# Editing a nanobody against a Pseudomonadota DNA-binding protein

Target, a DNA-binding protein from Pseudomonadota (possibly a single domain): MNKAILINTEMIERDLFERHGPMISDDALRIALGYRSMDAFRQALTRKTVPIPIFSVENRRGKYALVKDLAFWLAKQRNESIQ

Starting nanobody: EVQLLESGGGEVQPGGSLRLSCAASGFTYKILFMSWYRQAPGKQREWVSTIDDSGILFYAESVKGRFTISRDNAKNTLYLQMSSLRAEDTAVYYCAAIVLIGYSDYGNRGRYDAYWGQGTLVTVKP

Predicted complex (target, then binder):
């Protein structure tokens, strides 16, 4: 695993964790993943093309992801685009 | 049956203190995080503090220095010691746990679940 990706993941995770805690959901999650609308995000969930694990909570509305998983994915996207 | 039961809420004056408890029972999966969230009327739920499975502590900026999260593993109980309370801290406080339950049918993706308590009300008088 690229050392720069791991370092960037820790920085991004800390920032996201301070804002959202261990979980991020719904519109904040959609925006972080780059979907143009909640409908686009829901279609991606149905098509199973969302690039990180997504979970639901019993008796609560919304779709959730771990900040750790999102931070890793964001770090990968950033490193691949900088070169 | 998985249960998270919060207690310790009540009314306090500004500058006062409260200690919240969350008794956890019935968990069969590894708990990755235990957390406190809060929700004021008409607002979105807001993260407050987390303790991970290694005992590392995390705090929202708005509560750093005033709140302390801790866990008693023998009692399987999560605590939030709140001090220097302000009117803006008025909310229903929720205990939450995130567990790893396995992997998805899509191969190597982790599967997680989250559990929430019913909440305990904290009111800080104006």
């Amino acid at each position: 695993m690229n050392k720069a990706i791991l370092i960037n993941t820790e920085m991004i995770e800390r920032d996201l964790f301070e804002r959202h805690g261990p979980m991020i959901s719904d519109d904040a999650l959609r925006i972080a993943l780059g979907y143009r609308s909640m409908d686009a995000f829901r279609q991606a969930l149905t098509r199973k093309t969302v690039p990180i694990p997504i979970f639901s909570v019993e008796n609560r509305r919304g779709k959730y992801a771990l900040v750790k998983d999102l931070a890793f994915w964001l770090a990968k996207q950033r490193n691949e685009s900088i070169q | 049956e998985v249960q998270l039961l919060e207690s310790g809420g009540g009314e306090v004056q500004p500058g006062g203190s409260l200690r919240l408890s969350c008794a956890a029972s019935g968990f069969t999966y590894k708990i990755l995080f235990m957390s406190w969230y809060r929700q004021a009327p008409g607002k979105q739920r807001e993260w407050v503090s987390t303790i991970d499975d290694s005992g590392i502590l995390f705090y929202a900026e708005s509560v750093k220095g005033r709140f302390t999260i801790s866990r008693d593993n023998a009692k399987n109980t999560l605590y939030l010691q709140m001090s220097s309370l302000r009117a803006e801290d008025t909310a229903v406080y929720y205990c939450a746990a995130i567990v790893l339950i396995g992997y998805s049918d899509y191969g190597n993706r982790g599967r997680y679940d989250a559990y929430w308590g019913q909440g305990t009300l904290v009111t800080v008088k104006p």

The target site combines a stretch from Glu13 to Met23, a loop region from Val50 to Arg60, and nearby Leu66, Lys68 and Asp69. Numbering is sequential along each chain and follows no antibody scheme.

All structures and effects on binding described here are computed, not measured. Each round edits the parent sequence, meaning the best design so far, and is compared with it.

## Round 1: Tyr112Met

What happens when methionine replaces Tyr112 in the binder's CDR3?

Prediction: Computed affinity falls, and the parent sequence stays. Tyr112 rests against target Phe55 and Leu66, whereas the methionine variant cannot be placed reliably. A flexible chain may cover this hydrophobic patch less well than a flat ring.

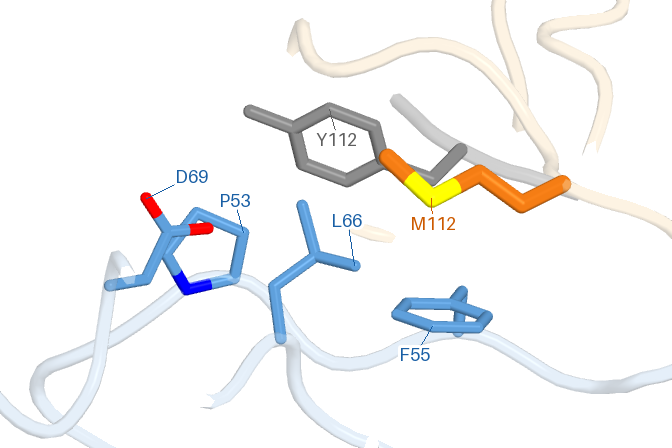
Tyr112Met, with the old side chain in gray, the new one in orange, and target Pro53, Phe55, Leu66 and Asp69 in blue. Dashes in these pictures mark polar contacts in a single prediction; some don't hold up in repeat predictions, and the text doesn't count them.

## Round 2: Tyr112Val

How does valine fare at the same position?

Prediction: The edit is computed to be unfavorable and is dropped. No dependable model of the complex emerges, but valine is plausibly too short to reach target Phe55 and Leu66 as tyrosine does.

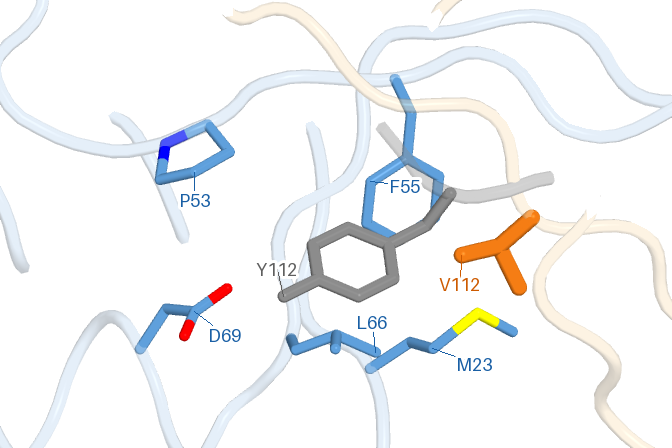
Tyr112Val beside target Met23, Pro53, Phe55, Leu66 and Asp69.

## Round 3: Phe33Val

What follows from exchanging Phe33 in CDR1 for valine?

Prediction: Modelled affinity is about the same, and the parent sequence keeps Phe33. Its ring lies against target Phe17 and Pro22, while valine only grazes Pro22. Elsewhere, binder Trp47 and Ile98 lose some packing, but binder Tyr37 meets target Pro22 and binder Tyr112 gains a hydrogen bond to target Asp69. These shifts may offset one another.

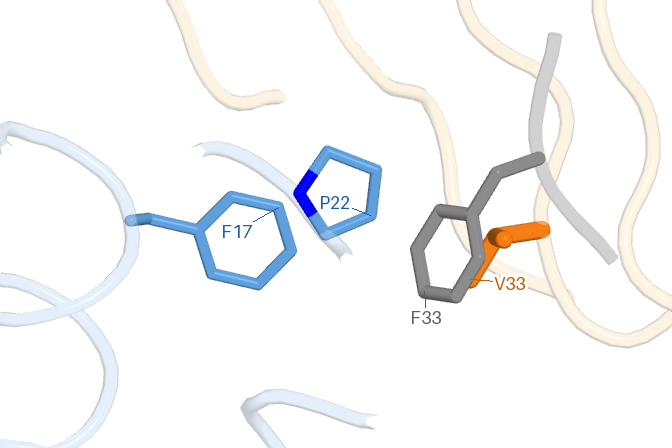
Phe33Val with target Phe17 and Pro22.

## Round 4: Arg109Lys and Asp113Gln

What is the joint effect of Arg109Lys and Asp113Gln in CDR3?

Prediction: Expected affinity falls, so neither edit is kept. Arg109 hydrogen-bonds to the backbone of target Val50 and leans on Pro53, while Asp113 only brushes target Ser56. Lysine keeps the charge but lacks arginine's flat hydrogen-bonding group. That may matter, although the variant's binding geometry is uncertain and neither edit is tested alone.

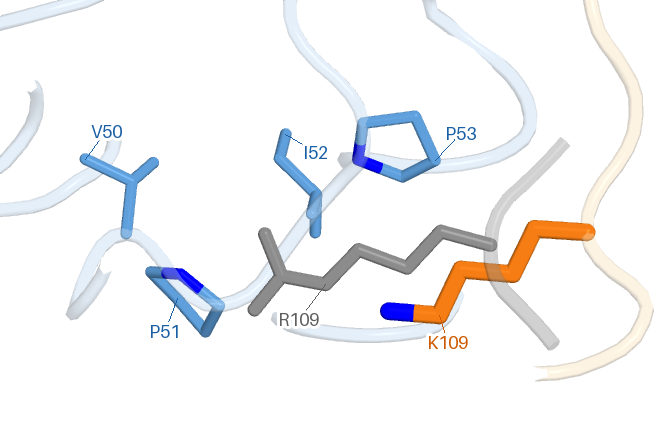
Arg109Lys with target Val50, Pro51, Ile52 and Pro53.

## Round 5: Tyr106Gln and Tyr112Asn

How does the design respond when these two CDR3 tyrosines become glutamine and asparagine?

Prediction: The pair is computed to be unfavorable and is set aside. Tyr106 has no lasting contact with the target, whereas Tyr112 covers target Phe55 and Leu66. Losing the ring at 112 is the likelier cause, given rounds 1 and 2, but there is no trustworthy structure and Tyr106Gln may contribute.

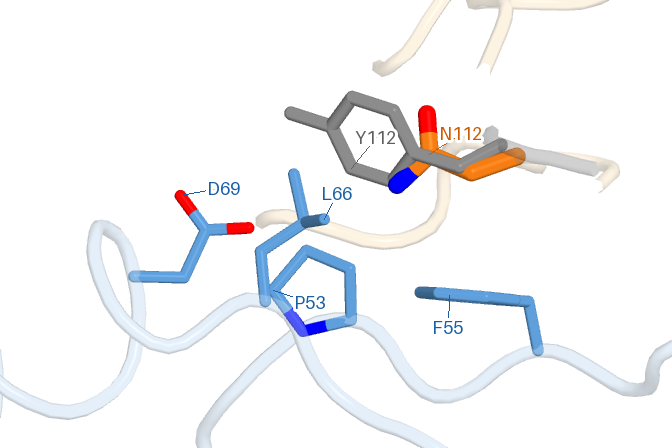
Tyr112Asn near target Pro53, Phe55, Leu66 and Asp69.

## Round 6: Leu32His and Arg109Val

What comes of combining Leu32His in CDR1 with Arg109Val in CDR3?

Prediction: Computed affinity falls, leaving the parent sequence in place. Leu32 makes no consistent target contact, and a valine side chain at 109 cannot reproduce arginine's hydrogen bond to target Val50. This suggests a role for Arg109, though the edits are coupled and the variant's placement is unresolved.

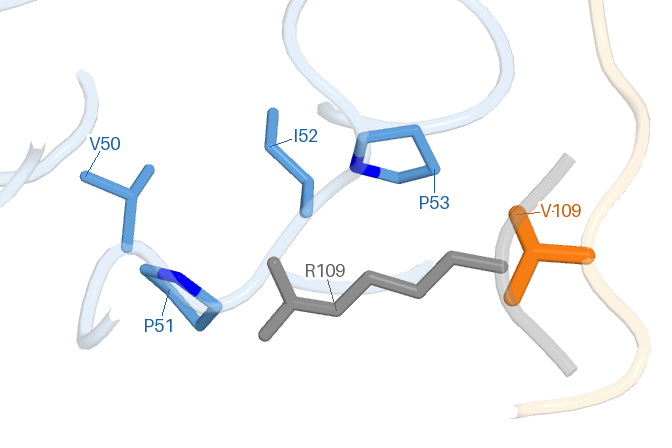
Arg109Val beside target Val50, Pro51, Ile52 and Pro53.

## Round 7: Phe58Leu

How does leucine compare with Phe58 in CDR2?

Prediction: Modelled affinity holds roughly level, and the edit is not adopted. Both side chains sit against target Phe17, and binder Ala114 picks up a contact with target Phe55. Packing at position 58 apparently does not require an aromatic ring.

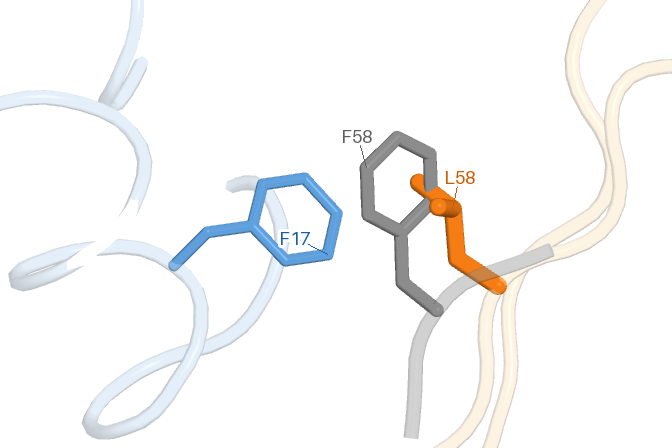
Phe58Leu with target Phe17.

## Round 8: Gly110Pro

What happens when proline replaces Gly110 in CDR3?

Prediction: Computed affinity rises, and this variant becomes the parent sequence. Glycine hardly reaches target Pro53, whereas proline settles against it. Binder Arg109 adds a hydrogen bond to the backbone of target Ile52, binder Tyr112 adds one to target Asp69, and binder Thr50 meets target Pro22. Besides supplying nonpolar surface, proline may stiffen CDR3 in a suitable shape.

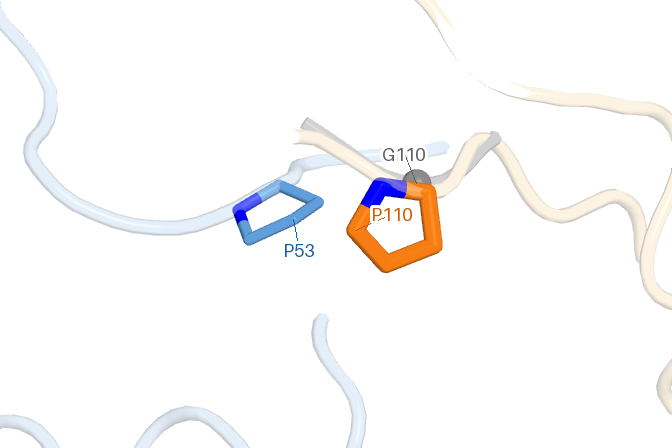
Gly110Pro with target Pro53.

## Round 9: Tyr112Ile

With Pro110 in place, what does isoleucine do at binder position 112?

Prediction: Expected affinity falls sharply, and Tyr112 stays. The tyrosine now touches target Pro53, Phe55 and Leu66 and hydrogen-bonds to Asp69. The variant yields no convincing complex, probably because branched isoleucine, though hydrophobic, cannot match the ring's broad face.

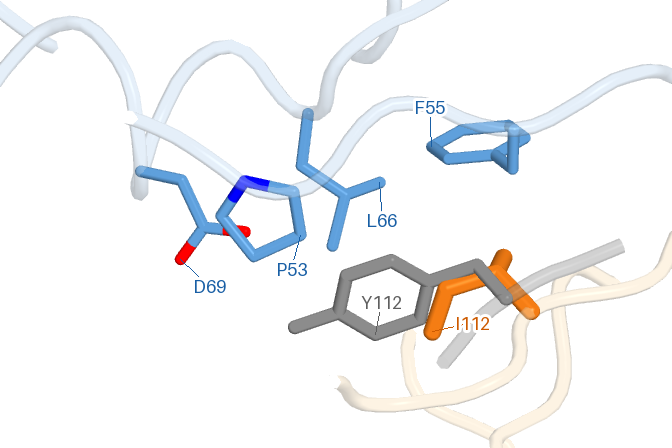
Tyr112Ile near target Pro53, Phe55, Leu66 and Asp69.

## Round 10: Phe33Glu and Ser35Tyr

How do Phe33Glu and Ser35Tyr act together in CDR1?

Prediction: They are computed to be strongly unfavorable and are discarded. Phe33 lies on target Phe17 and Pro22, and Ser35 just skims Pro22. Glutamate could put a charge against nonpolar surface, and tyrosine could crowd the interface. With paired edits and no reliable structure, either or both may be responsible.

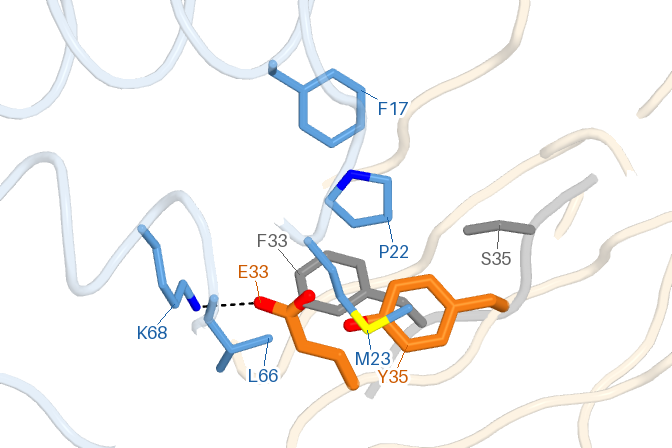
Phe33Glu and Ser35Tyr with target Phe17, Pro22, Met23, Leu66 and Lys68.

## Round 11: Ala114Arg

What is the effect of arginine in place of Ala114 in CDR3?

Prediction: Modelled affinity falls, so alanine is retained. Ala114 touches target Phe55, and its backbone hydrogen-bonds to that of target Glu58. Arginine's position is uncertain, but such close backbones may leave little room for a long, charged side chain.

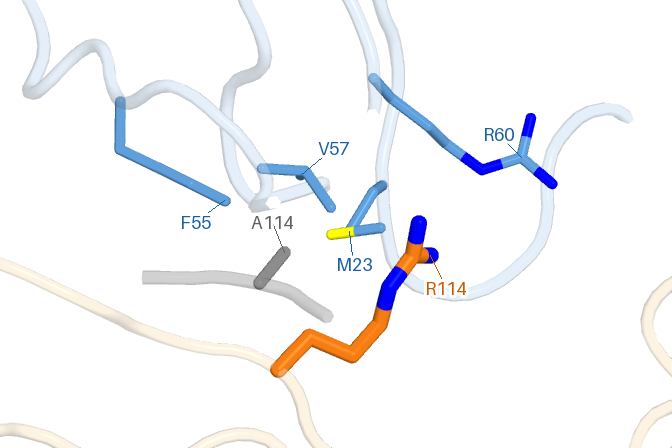
Ala114Arg beside target Met23, Phe55, Val57 and Arg60.

## Round 12: Thr50Met

What follows when Thr50 in CDR2 becomes methionine?

Prediction: The edit is computed to be highly unfavorable and is not carried forward. Thr50 fits against target Phe17 and Pro22. The longer methionine may overfill this space, although the variant gives no credible bound arrangement to confirm it.

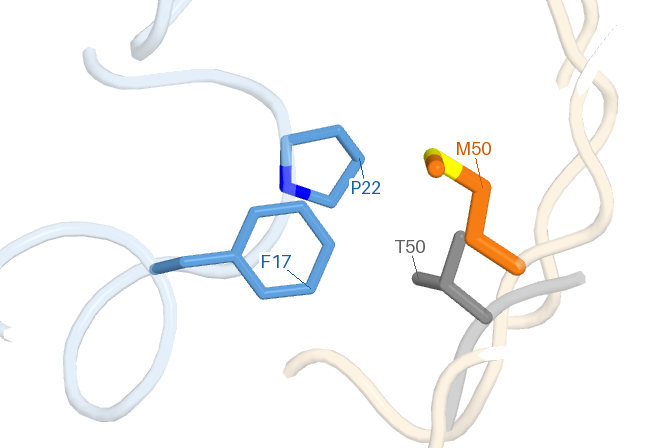
Thr50Met with target Phe17 and Pro22.

## Round 13: Phe58Arg

How does arginine fare in place of Phe58 in CDR2?

Prediction: Computed affinity rises sharply, and Arg58 joins the parent sequence. Arginine preserves the packing against target Phe17 and adds a salt bridge to target Glu13. Since leucine keeps the packing without a gain, the charge pairing is a plausible explanation.

Other contacts shift too. Binder Glu61 meets target Glu18, and binder Ala114 gains contact with target Met23 as binder Tyr37 loses it. The contacts that binder Thr50 and Tyr112 acquire in round 8, to target Pro22 and Asp69, disappear.

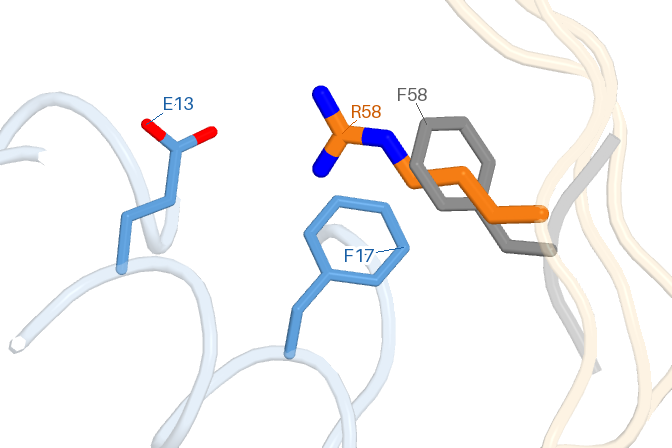
Phe58Arg with target Glu13 and Phe17.

## Round 14: Tyr112Asp

What does aspartate do at binder position 112?

Prediction: Expected affinity falls steeply, and the edit is dropped. Tyr112 spans target Pro53, Phe55 and Leu66, while the variant has no well-defined binding mode. Aspartate probably gives up that packing and may also be repelled by target Asp69.

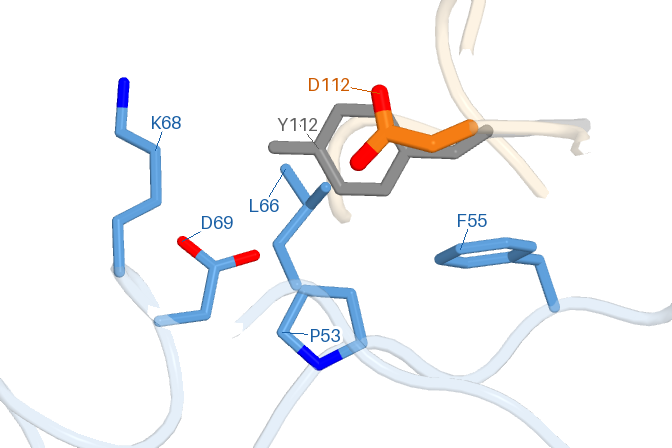
Tyr112Asp near target Pro53, Phe55, Leu66, Lys68 and Asp69.

## Round 15: Tyr112Arg

How does the design respond to arginine at that position?

Prediction: The edit is computed to be strongly unfavorable, and the parent sequence stands. The model cannot say what replaces tyrosine's contacts with target Pro53, Phe55 and Leu66. Because both charges and all the neutral substitutes tried fare poorly, loss of the ring is the simplest reading.

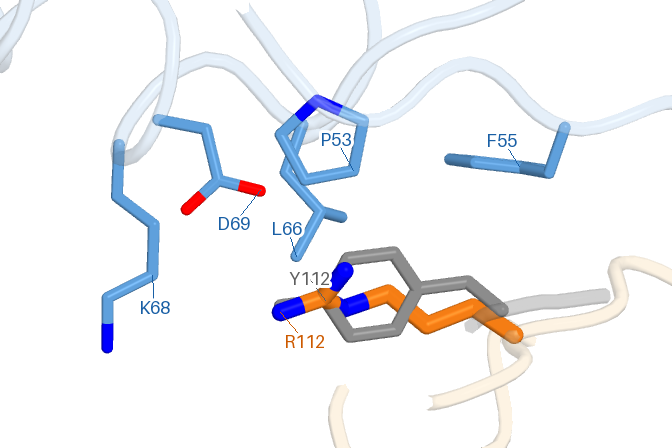
Tyr112Arg near target Pro53, Phe55, Leu66, Lys68 and Asp69.

## Round 16: Phe33Tyr and Asp113Thr

What comes of pairing Phe33Tyr in CDR1 with Asp113Thr in CDR3?

Prediction: Modelled affinity rises, and both edits are kept. In this parent sequence Phe33 contacts target Pro22 and Leu66, and Tyr33 reaches Phe17 as well. Asp113 only brushes target Phe55 and Ser56, whereas Thr113 hydrogen-bonds to the Ser56 backbone. Meanwhile, binder Ala114 leaves target Phe55, and binder Gly117 loses a backbone hydrogen bond to target Arg60. The gain cannot be assigned to either edit alone.

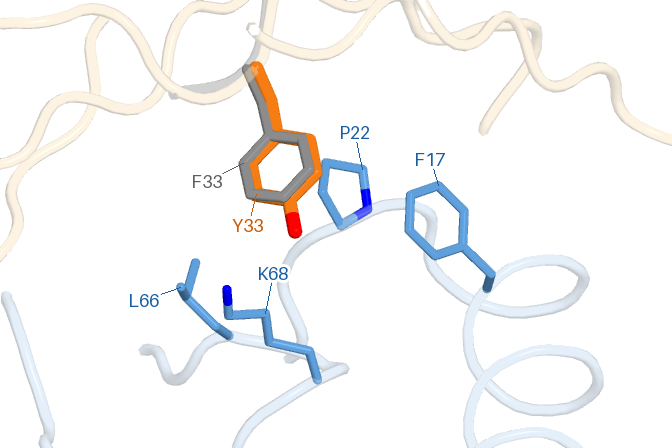
Phe33Tyr with target Phe17, Pro22, Leu66 and Lys68.

## The resulting design

The best design overall carries Phe33Tyr, Phe58Arg, Gly110Pro and Asp113Thr. Its predicted affinity is far above that of the start, and its interface is modelled with confidence.

Final nanobody: EVQLLESGGGEVQPGGSLRLSCAASGFTYKILYMSWYRQAPGKQREWVSTIDDSGILRYAESVKGRFTISRDNAKNTLYLQMSSLRAEDTAVYYCAAIVLIGYSDYGNRPRYTAYWGQGTLVTVKP

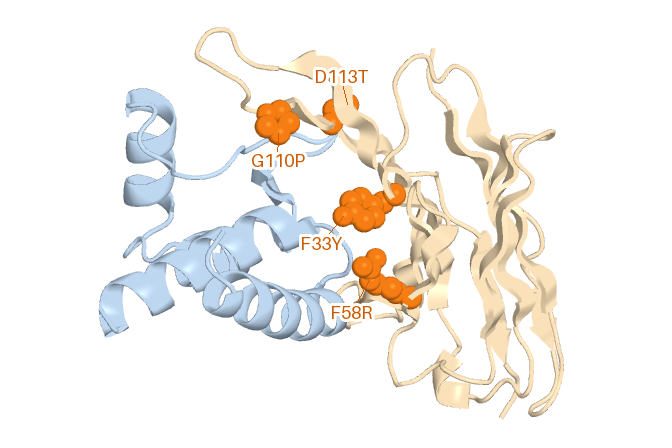
The whole final complex, with the target in pale blue, the binder in pale orange and side chains that differ from the start as orange spheres.

## What this target wants from a binder

The predictions favor covering two largely nonpolar patches. Around target Phe17, Pro22 and Met23, the binder uses aromatic Tyr33, Trp47 and Trp116, aliphatic Ile98 and compact Thr50, though the tryptophans and isoleucine are never varied. Across target Pro53, Phe55 and Leu66, it relies on the ring of Tyr112, with rigid Pro110 also meeting Pro53.

Around these patches, the favored binder offers hydrogen bonds to the target's loop backbone through Arg109, Thr113 and the main chain of Ala114. The evidence for positions 33, 109 and 113 rests mostly on paired edits. At binder position 58 the predictions prefer arginine, which can lie on target Phe17 while reaching Glu13, although that salt bridge is not seen in the final model.

The predictions argue against aliphatic or charged replacements for Tyr112, and against long side chains such as methionine at 50 or arginine at 114. With less certainty about the individual edits, they also discourage replacing Arg109 or combining an acidic residue at 33 with a bulky one at 35.